User: Which surface of the ribosomal silencing factor RsfS from Natranaerobius does this minibinder cover?
Target: MQDSLQLAKNIAKKLDDKKGKDIVLLKVKDITLIADYFVIVTGTSTTHIQSLAENLISSLKEEDDFSPLHKEGLAEGNWILLDYDSVLVHIFLEDTREFYNLERLWGEAEEITL
Starting binder: MTEEELLRRLREKYPSRVVVAVEGYLRLMEIAKETGDEEALRKYLERAKEDFKDAFEEYREELEELFR

Computed backbone of the complex, before any changes:
């Protein structure tokens, strides 16, 4: 069983490797039942955030045989959510990230330094 | 209805992105209520209504009751 913090850090590294910007890891474990961690990243275009998502999915499936339980927003390409059970991955266009501002909504969460 | 039951029902019907944002607003509104900041409370409630109109309308009474 993979530790949820280690999974979140692994995901963050993979997104960074593919040039994801402004990667933030929020610990929500003791705040909500939705997940243990949010990983939030910005891509530069719809194509880039779709590629970030697809590369992450392929990498975790190839390396750990781990597929997301749920995927949202891939076609629209402005806010993509990948549900890895204990970790929710949020891949945004910059303007969309600023609009929803999950970091402010979840401001009581501890930000884990990467 | 409790916040936990409301969130569970939202998760059964709406995308996870909607649930994440609605819970985030509920948490900010709860902090505003605890500190007595009624202006912030109204502001967050109004923003949640606008951002997530369909989900909010379906559970409007439950959402509003949590903050009475």

Expert: It covers a largely hydrophobic patch formed by strands bearing the target's Phe38, Trp79, Leu81 and His90, a helical stretch from Phe99 to Trp106, and nearby loops. The binder's second helix supplies most of the contacts. All structures and outcomes here are computed predictions, plausible but untested by experiment.

User: Does E23K+F52L favour binding or disfavour it?

Expert: It is predicted to disfavour it heavily. The binder's Glu23 hydrogen-bonds to target Thr32 and rests against Ile34 and Trp106, while its Phe52 meets target Tyr100. The variant has no reliable placement, so either the charge reversal or the lost ring could be responsible.

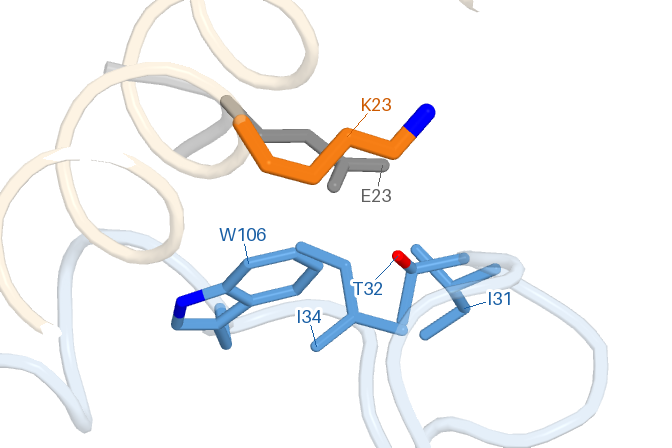
E23K near target Thr32, Ile34 and Trp106, with the old side chain gray, the new one orange and target residues blue. Only one of the repeated predictions is pictured each time, with dashes for its possible hydrogen bonds; only those that persist from model to model count as bonds in the text.

User: Would ordering L28I+I31V+D51E give me a better binder than I have now?

Expert: No, an equivalent one is expected. These conservative swaps keep binder position 28 against target Leu105, now also reaching Arg104, position 31 grazing target Glu108, and position 51 on target Phe99. The starting sequence remains the working design.

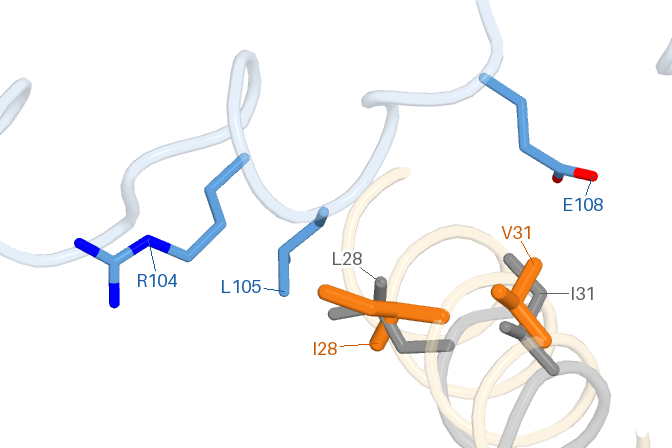
L28I and I31V beside target Arg104, Leu105 and Glu108.

User: Will V20I+R27S+R42K let the binder engage the target more strongly?

Expert: No, less strongly, the predictions say, and its position is uncertain. The binder's Val20 nestles among target Ile34, Phe38, His90 and Leu102, where isoleucine may be too large. Serine is also probably too short to replace Arg27 against target Ile31, Trp106 and Glu108. Binder Arg42 has no lasting contact to lose.

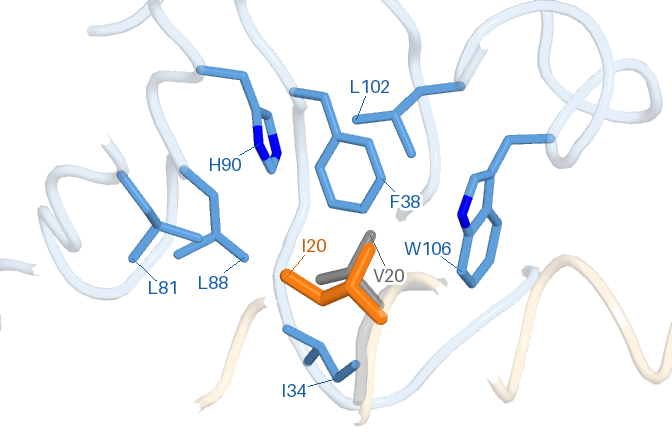
V20I among target Ile34, Phe38, His90 and Leu102.

User: Is binding impaired by R11T+Y25W+R27Q?

Expert: Yes, it is modelled as impaired. In the binder's second helix, Trp25 only skims target Leu105, where tyrosine sat firmly. Gln27 keeps target Trp106 but gives up arginine's hydrogen bond to the Ile31 backbone and its salt bridge to Glu108. Thr11 loses a marginal contact. No single swap can be blamed.

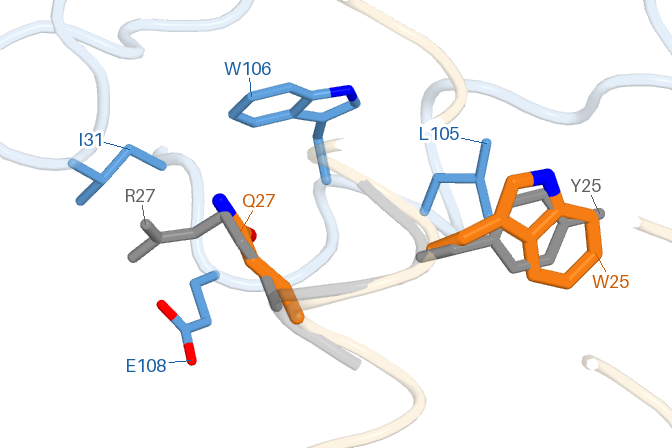
R27Q and Y25W near target Ile31, Leu105, Trp106 and Glu108.

User: How does D51K alter the way the binder recognises the target?

Expert: Predicted recognition worsens. Lys51, in the binder's third helix, keeps aspartate's contact with target Phe99 and adds a hydrogen bond to its backbone, so the contacts don't explain the decline. Charge might, since the binder's Arg47 already sits near target Arg104, and lysine makes that region more positive.

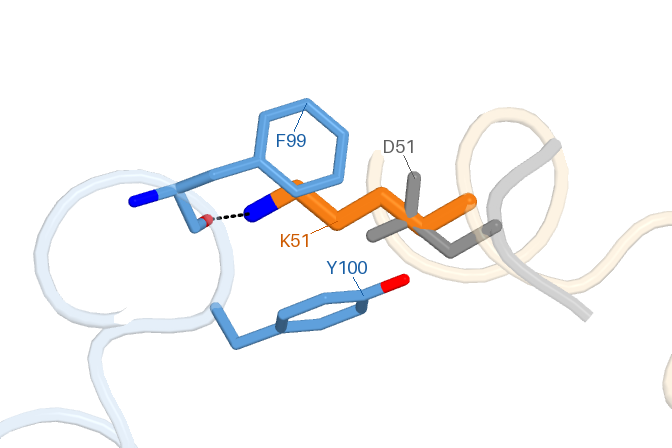
D51K beside target Phe99 and Tyr100.

User: Does R27H+L28V weaken or strengthen binding to the target?

Expert: Neither; computed binding is steady. The binder's His27 lies against target Leu105 and Trp106, and Val28 still reaches Leu105. Arginine's hydrogen bond and salt bridge disappear, suggesting that they are dispensable or offset by shifts elsewhere. The working design stays as it is.

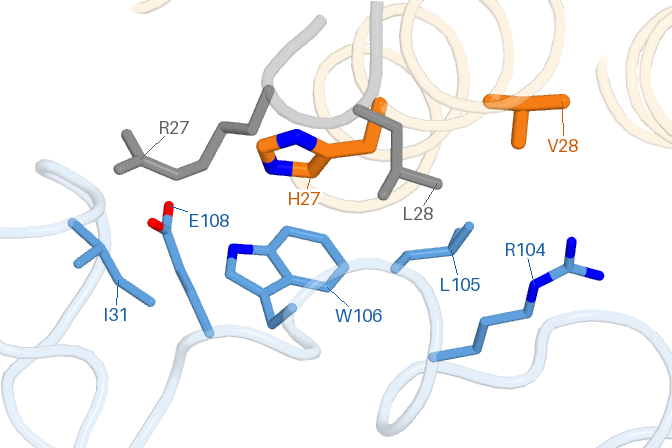
R27H and L28V near target Ile31, Leu105, Trp106 and Glu108.

User: Does G24F+L28E favour binding or disfavour it?

Expert: The prediction disfavours it, despite new contacts. Where glycine offered little, binder Phe24 reaches target Trp79, Tyr100, Leu102 and Leu105, and Glu28 forms a salt bridge with target Arg104. However, binder Val20 loses target Phe38 and Leu102, so the bulky ring may be levering the helix out of its seat.

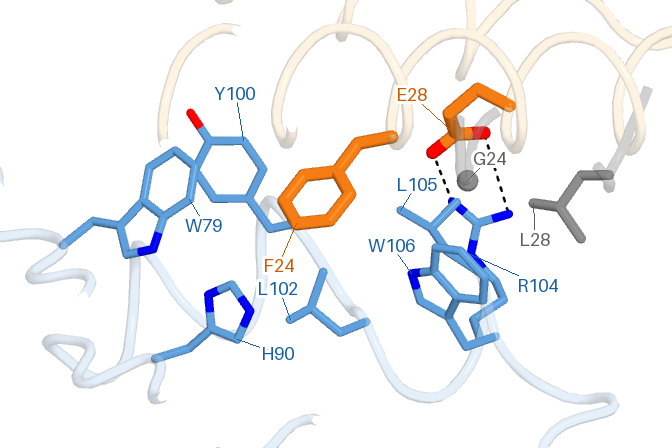
G24F and L28E among target Trp79, Tyr100, Leu102, Arg104 and Leu105.

User: Would ordering R27L+L28Q+R47E get me a better binder?

Expert: Yes, a better binder is predicted. Binder Arg47 faced a like charge in target Arg104, whereas Glu47 makes a salt bridge with it. Gln28 stays against target Leu105 and adds hydrogen bonds to its backbone and to Glu108, while Leu27 keeps target Trp106 covered. Turning repulsion into attraction is a plausible cause, though no swap is isolated. All three enter the working design.

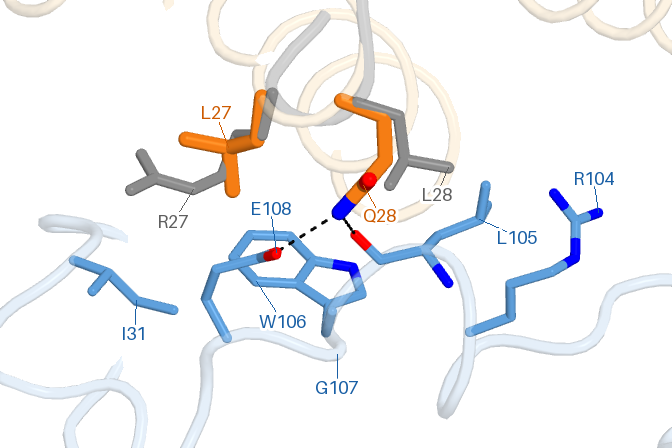
R27L and L28Q beside target Leu105, Trp106 and Glu108.

User: Will V20N+E47K make the binder engage the target more strongly?

Expert: No, far less strongly, by prediction. Binder Asn20 hydrogen-bonds to target His90 but loses valine's packing with Leu102 and Trp106, putting a polar amide in a greasy pocket. Lys47 trades the salt bridge with target Arg104 for a hydrogen bond to the Phe99 backbone. Both swaps could be costly.

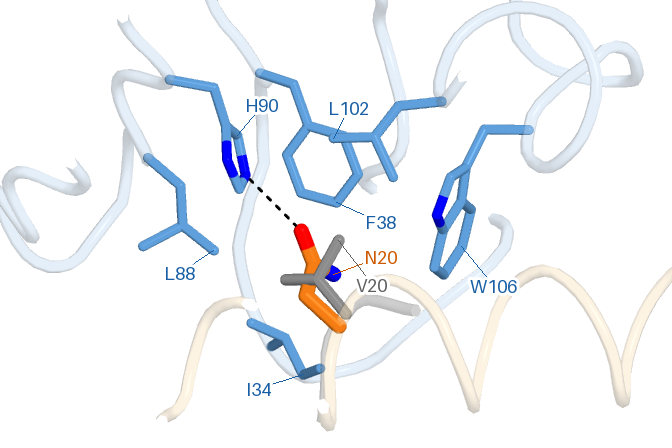
V20N among target Phe38, His90, Leu102 and Trp106.

User: Is binding impaired by D51K in the current working design?

Expert: Not at all; predicted binding is enhanced. Binder Asp51 only brushes target Phe99 and Tyr100 here, whereas Lys51 leans on Phe99 and hydrogen-bonds to its backbone. The same swap hurt earlier, so context matters. Glu47, now in place of arginine, probably makes the extra positive charge tolerable near target Arg104. Lys51 is carried forward.

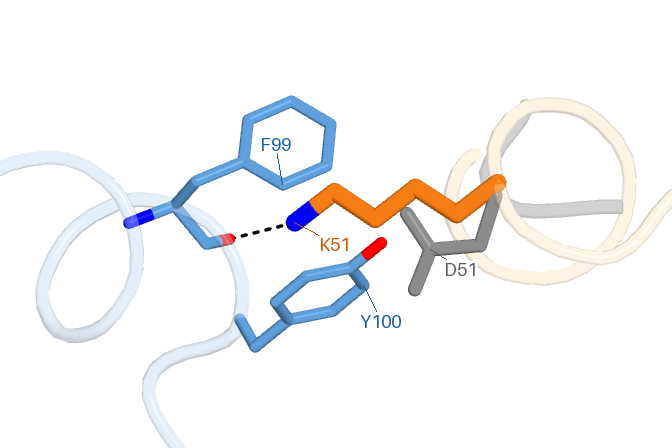
D51K next to target Phe99 and Tyr100.

User: How does P15E+E23D+L27P change recognition of the target?

Expert: Modelled recognition worsens sharply, with no dependable pose. Proline at binder position 27 probably disrupts the helix where leucine met target Ile31 and Trp106. Asp23 may be too short to reach target Thr32, and Glu15 could bring like charges together near target Glu72.

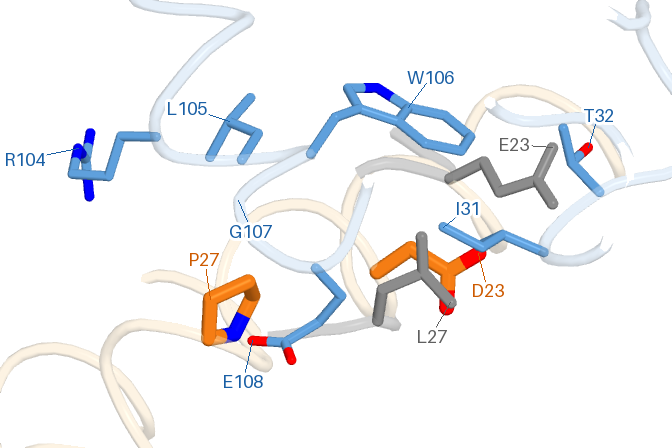
E23D and L27P overlaid on the working design's pose, near target Ile31, Thr32 and Trp106.

User: Does Q28L+I31M weaken or strengthen binding?

Expert: It weakens predicted binding. Binder Leu28 touches target Arg104 and Leu105, but its side chain cannot make glutamine's hydrogen bond to the Leu105 backbone. Met31 also loses isoleucine's contact with target Glu108. Either loss may contribute.

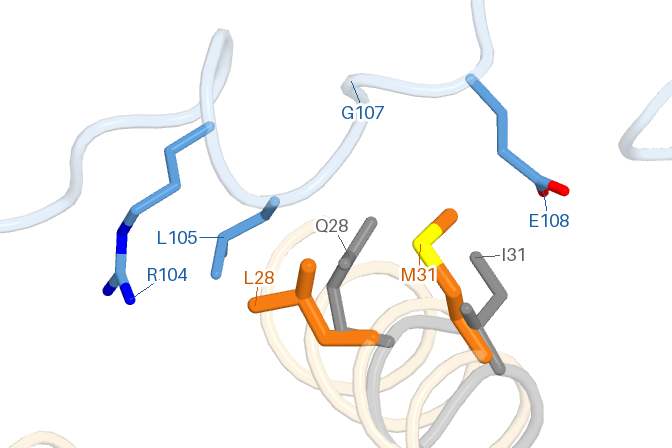
Q28L and I31M near target Arg104, Leu105 and Glu108.

User: Does P15Y+Y25V+L27E favour binding or disfavour it?

Expert: It is expected to disfavour it greatly, and the binder can't be placed with confidence. Val25 shortens a binder side chain that rested on target Leu105, and Glu27 puts a charge where leucine covered target Trp106. Tyr15 replaces a loop proline that grazed target Glu72. Their separate effects are unknown.

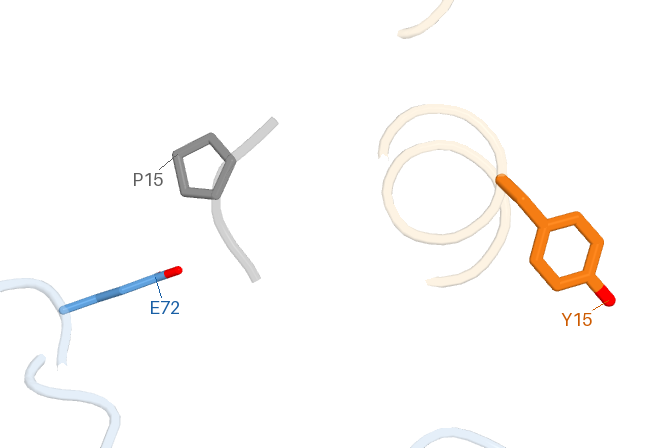
P15Y overlaid on the working design's pose, near target Glu72.

User: Would ordering R11M give me a better binder?

Expert: No, the predictions point to an equivalent one. Arg11, in the binder's first helix, only brushes target Ile34, and methionine makes no persistent contact. The position seems peripheral, and the working design keeps arginine.

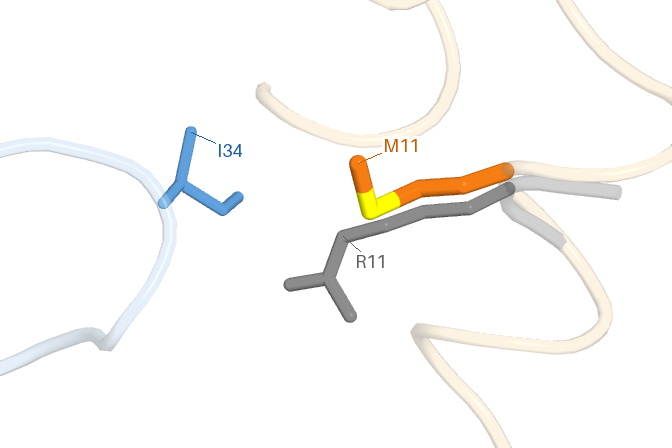
R11M near target Ile34.

User: Will S16R+Y25Q let the binder hold the target more strongly?

Expert: No, the expected hold is weaker. Binder Arg16 gains a salt bridge with target Asp83 and contact with His70, but gives up serine's side-chain hydrogen bond to Glu72 and its packing with Leu81. Gln25 hardly reaches target Leu105. Together, the losses apparently outweigh the new charge pair.

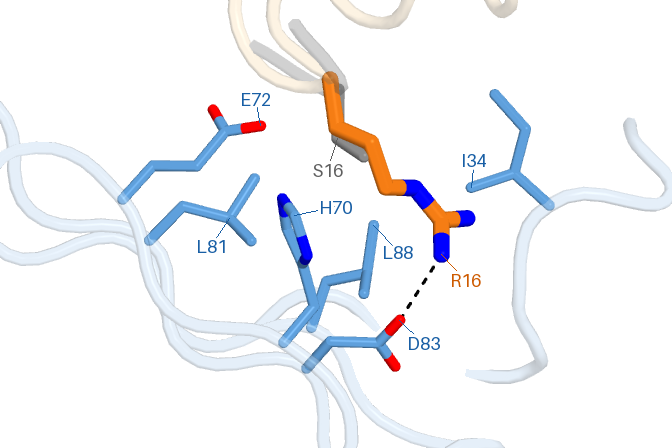
S16R among target His70, Glu72, Leu81 and Asp83.

User: Is binding impaired by S16K+A48L?

Expert: Not at all; it is predicted to be greatly enhanced. Binder Lys16 loses serine's side-chain hydrogen bond to target Glu72 but keeps the backbone one. Its hydrocarbon stem lies along target Leu81 and Leu88, and its tip pairs with Asp83, a fit arginine only partly achieved. Like the alanine before it, Leu48 has no lasting target contact, though it might stabilise the binder's fold, so the credit can't be divided. Both join the working design.

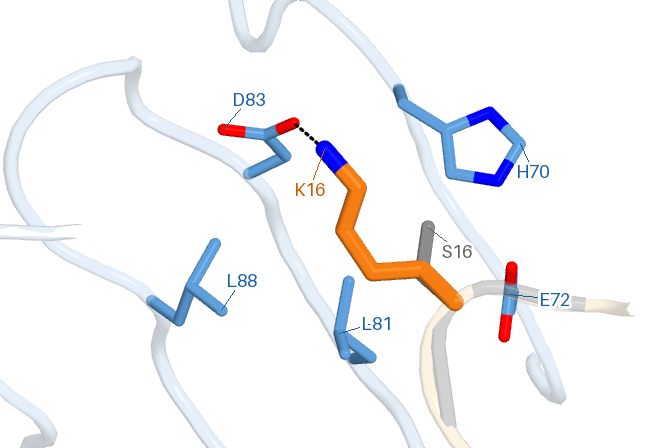
S16K among target Glu72, Leu81, Asp83 and Leu88.

User: How does A21R+I31M+K51T affect recognition?

Expert: Computed recognition worsens greatly. Binder Arg21 pushes against target Trp79 and Tyr100, in a space alanine only edged into, and binder Val20 and Phe52 lose target Trp106 and Tyr100 respectively, which suggests crowding. Thr51 also forfeits lysine's hold on target Phe99, while Met31 still touches target Glu108.

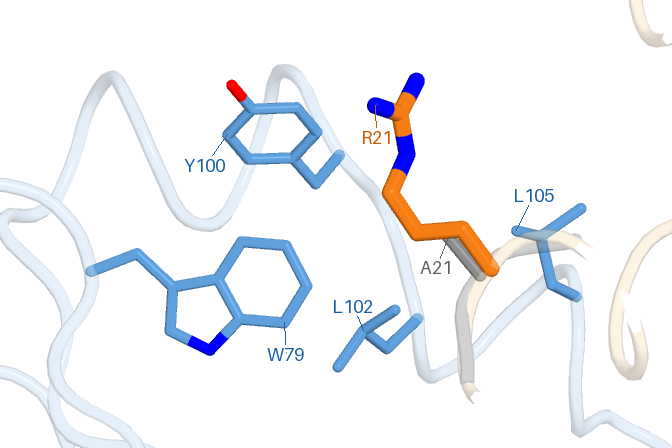
A21R among target Trp79, Tyr100, Leu102 and Leu105.

User: Does K43A weaken or strengthen binding?

Expert: Neither; predicted binding holds steady. Position 43 in the binder's third helix makes no sustained target contact as lysine or alanine. The swap isn't carried forward.

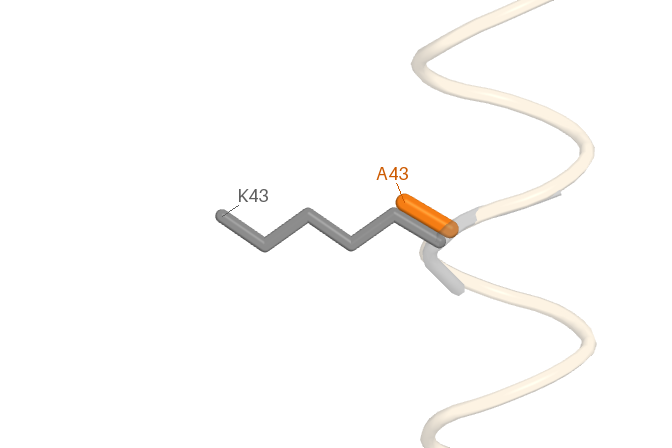
K43A, with no target residue close enough to be drawn.

User: Does A21R+F52I favour binding or disfavour it?

Expert: It disfavours it, according to the predictions. Binder Arg21 again presses against target Trp79 and Tyr100, while Ile52 lacks phenylalanine's contact with Tyr100. Binder Lys16 also slips off target Leu88. Crowding at position 21 fits both variants with arginine there, although neither tests it alone.

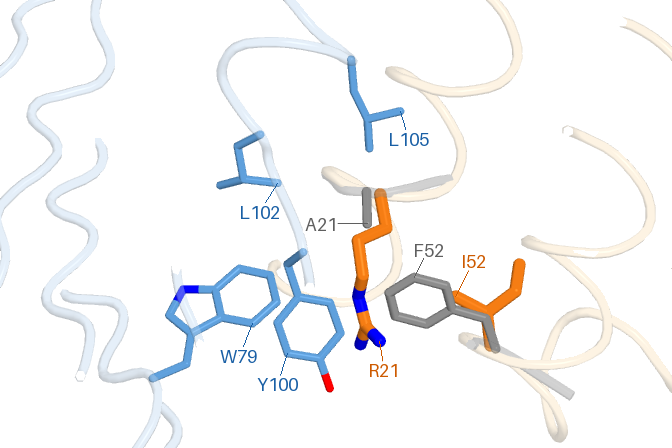
A21R and F52I near target Trp79, Tyr100, Leu102 and Leu105.

User: Which design comes out best overall?

Expert: The one carrying S16K+R27L+L28Q+R47E+A48L+D51K. It is predicted to bind far better than the start, with a confidently modelled interface.
Final binder: MTEEELLRRLREKYPKRVVVAVEGYLLQMEIAKETGDEEALRKYLEELKEKFKDAFEEYREELEELFR

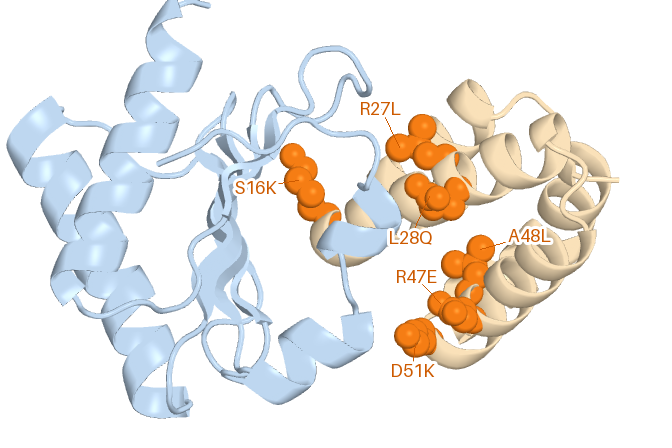
The final complex, with the target pale blue, the binder pale orange and side chains that differ from the start shown as orange spheres.

User: So what does this target want from a binder?

Expert: The predictions favour a closely seated helix with a compact hydrophobic residue, Val20, in the pocket formed by target Ile34, Phe38, His90, Leu102 and Trp106. On one side, binder Lys16 combines packing with a salt bridge to target Asp83, and Arg17, never varied, grips target Glu72 and Trp79. On the other, binder Glu23 hydrogen-bonds to target Thr32, Tyr25 and Leu27 cover target Leu105 and Trp106, and Gln28 bonds to the Leu105 backbone.

Beyond that helix, they favour an acid at binder position 47 facing target Arg104, lysine at 51 against target Phe99 once that acid is present, and an aromatic ring at 52 against target Tyr100. Binder positions 11 and 43 appear tolerant.

They argue against bulk at binder positions 21 and 24, a larger or polar residue at 20, proline within the binding helix, positive charge at 47, and replacing Glu23 or Tyr25. Those cautions come from combined swaps, so each is an inference.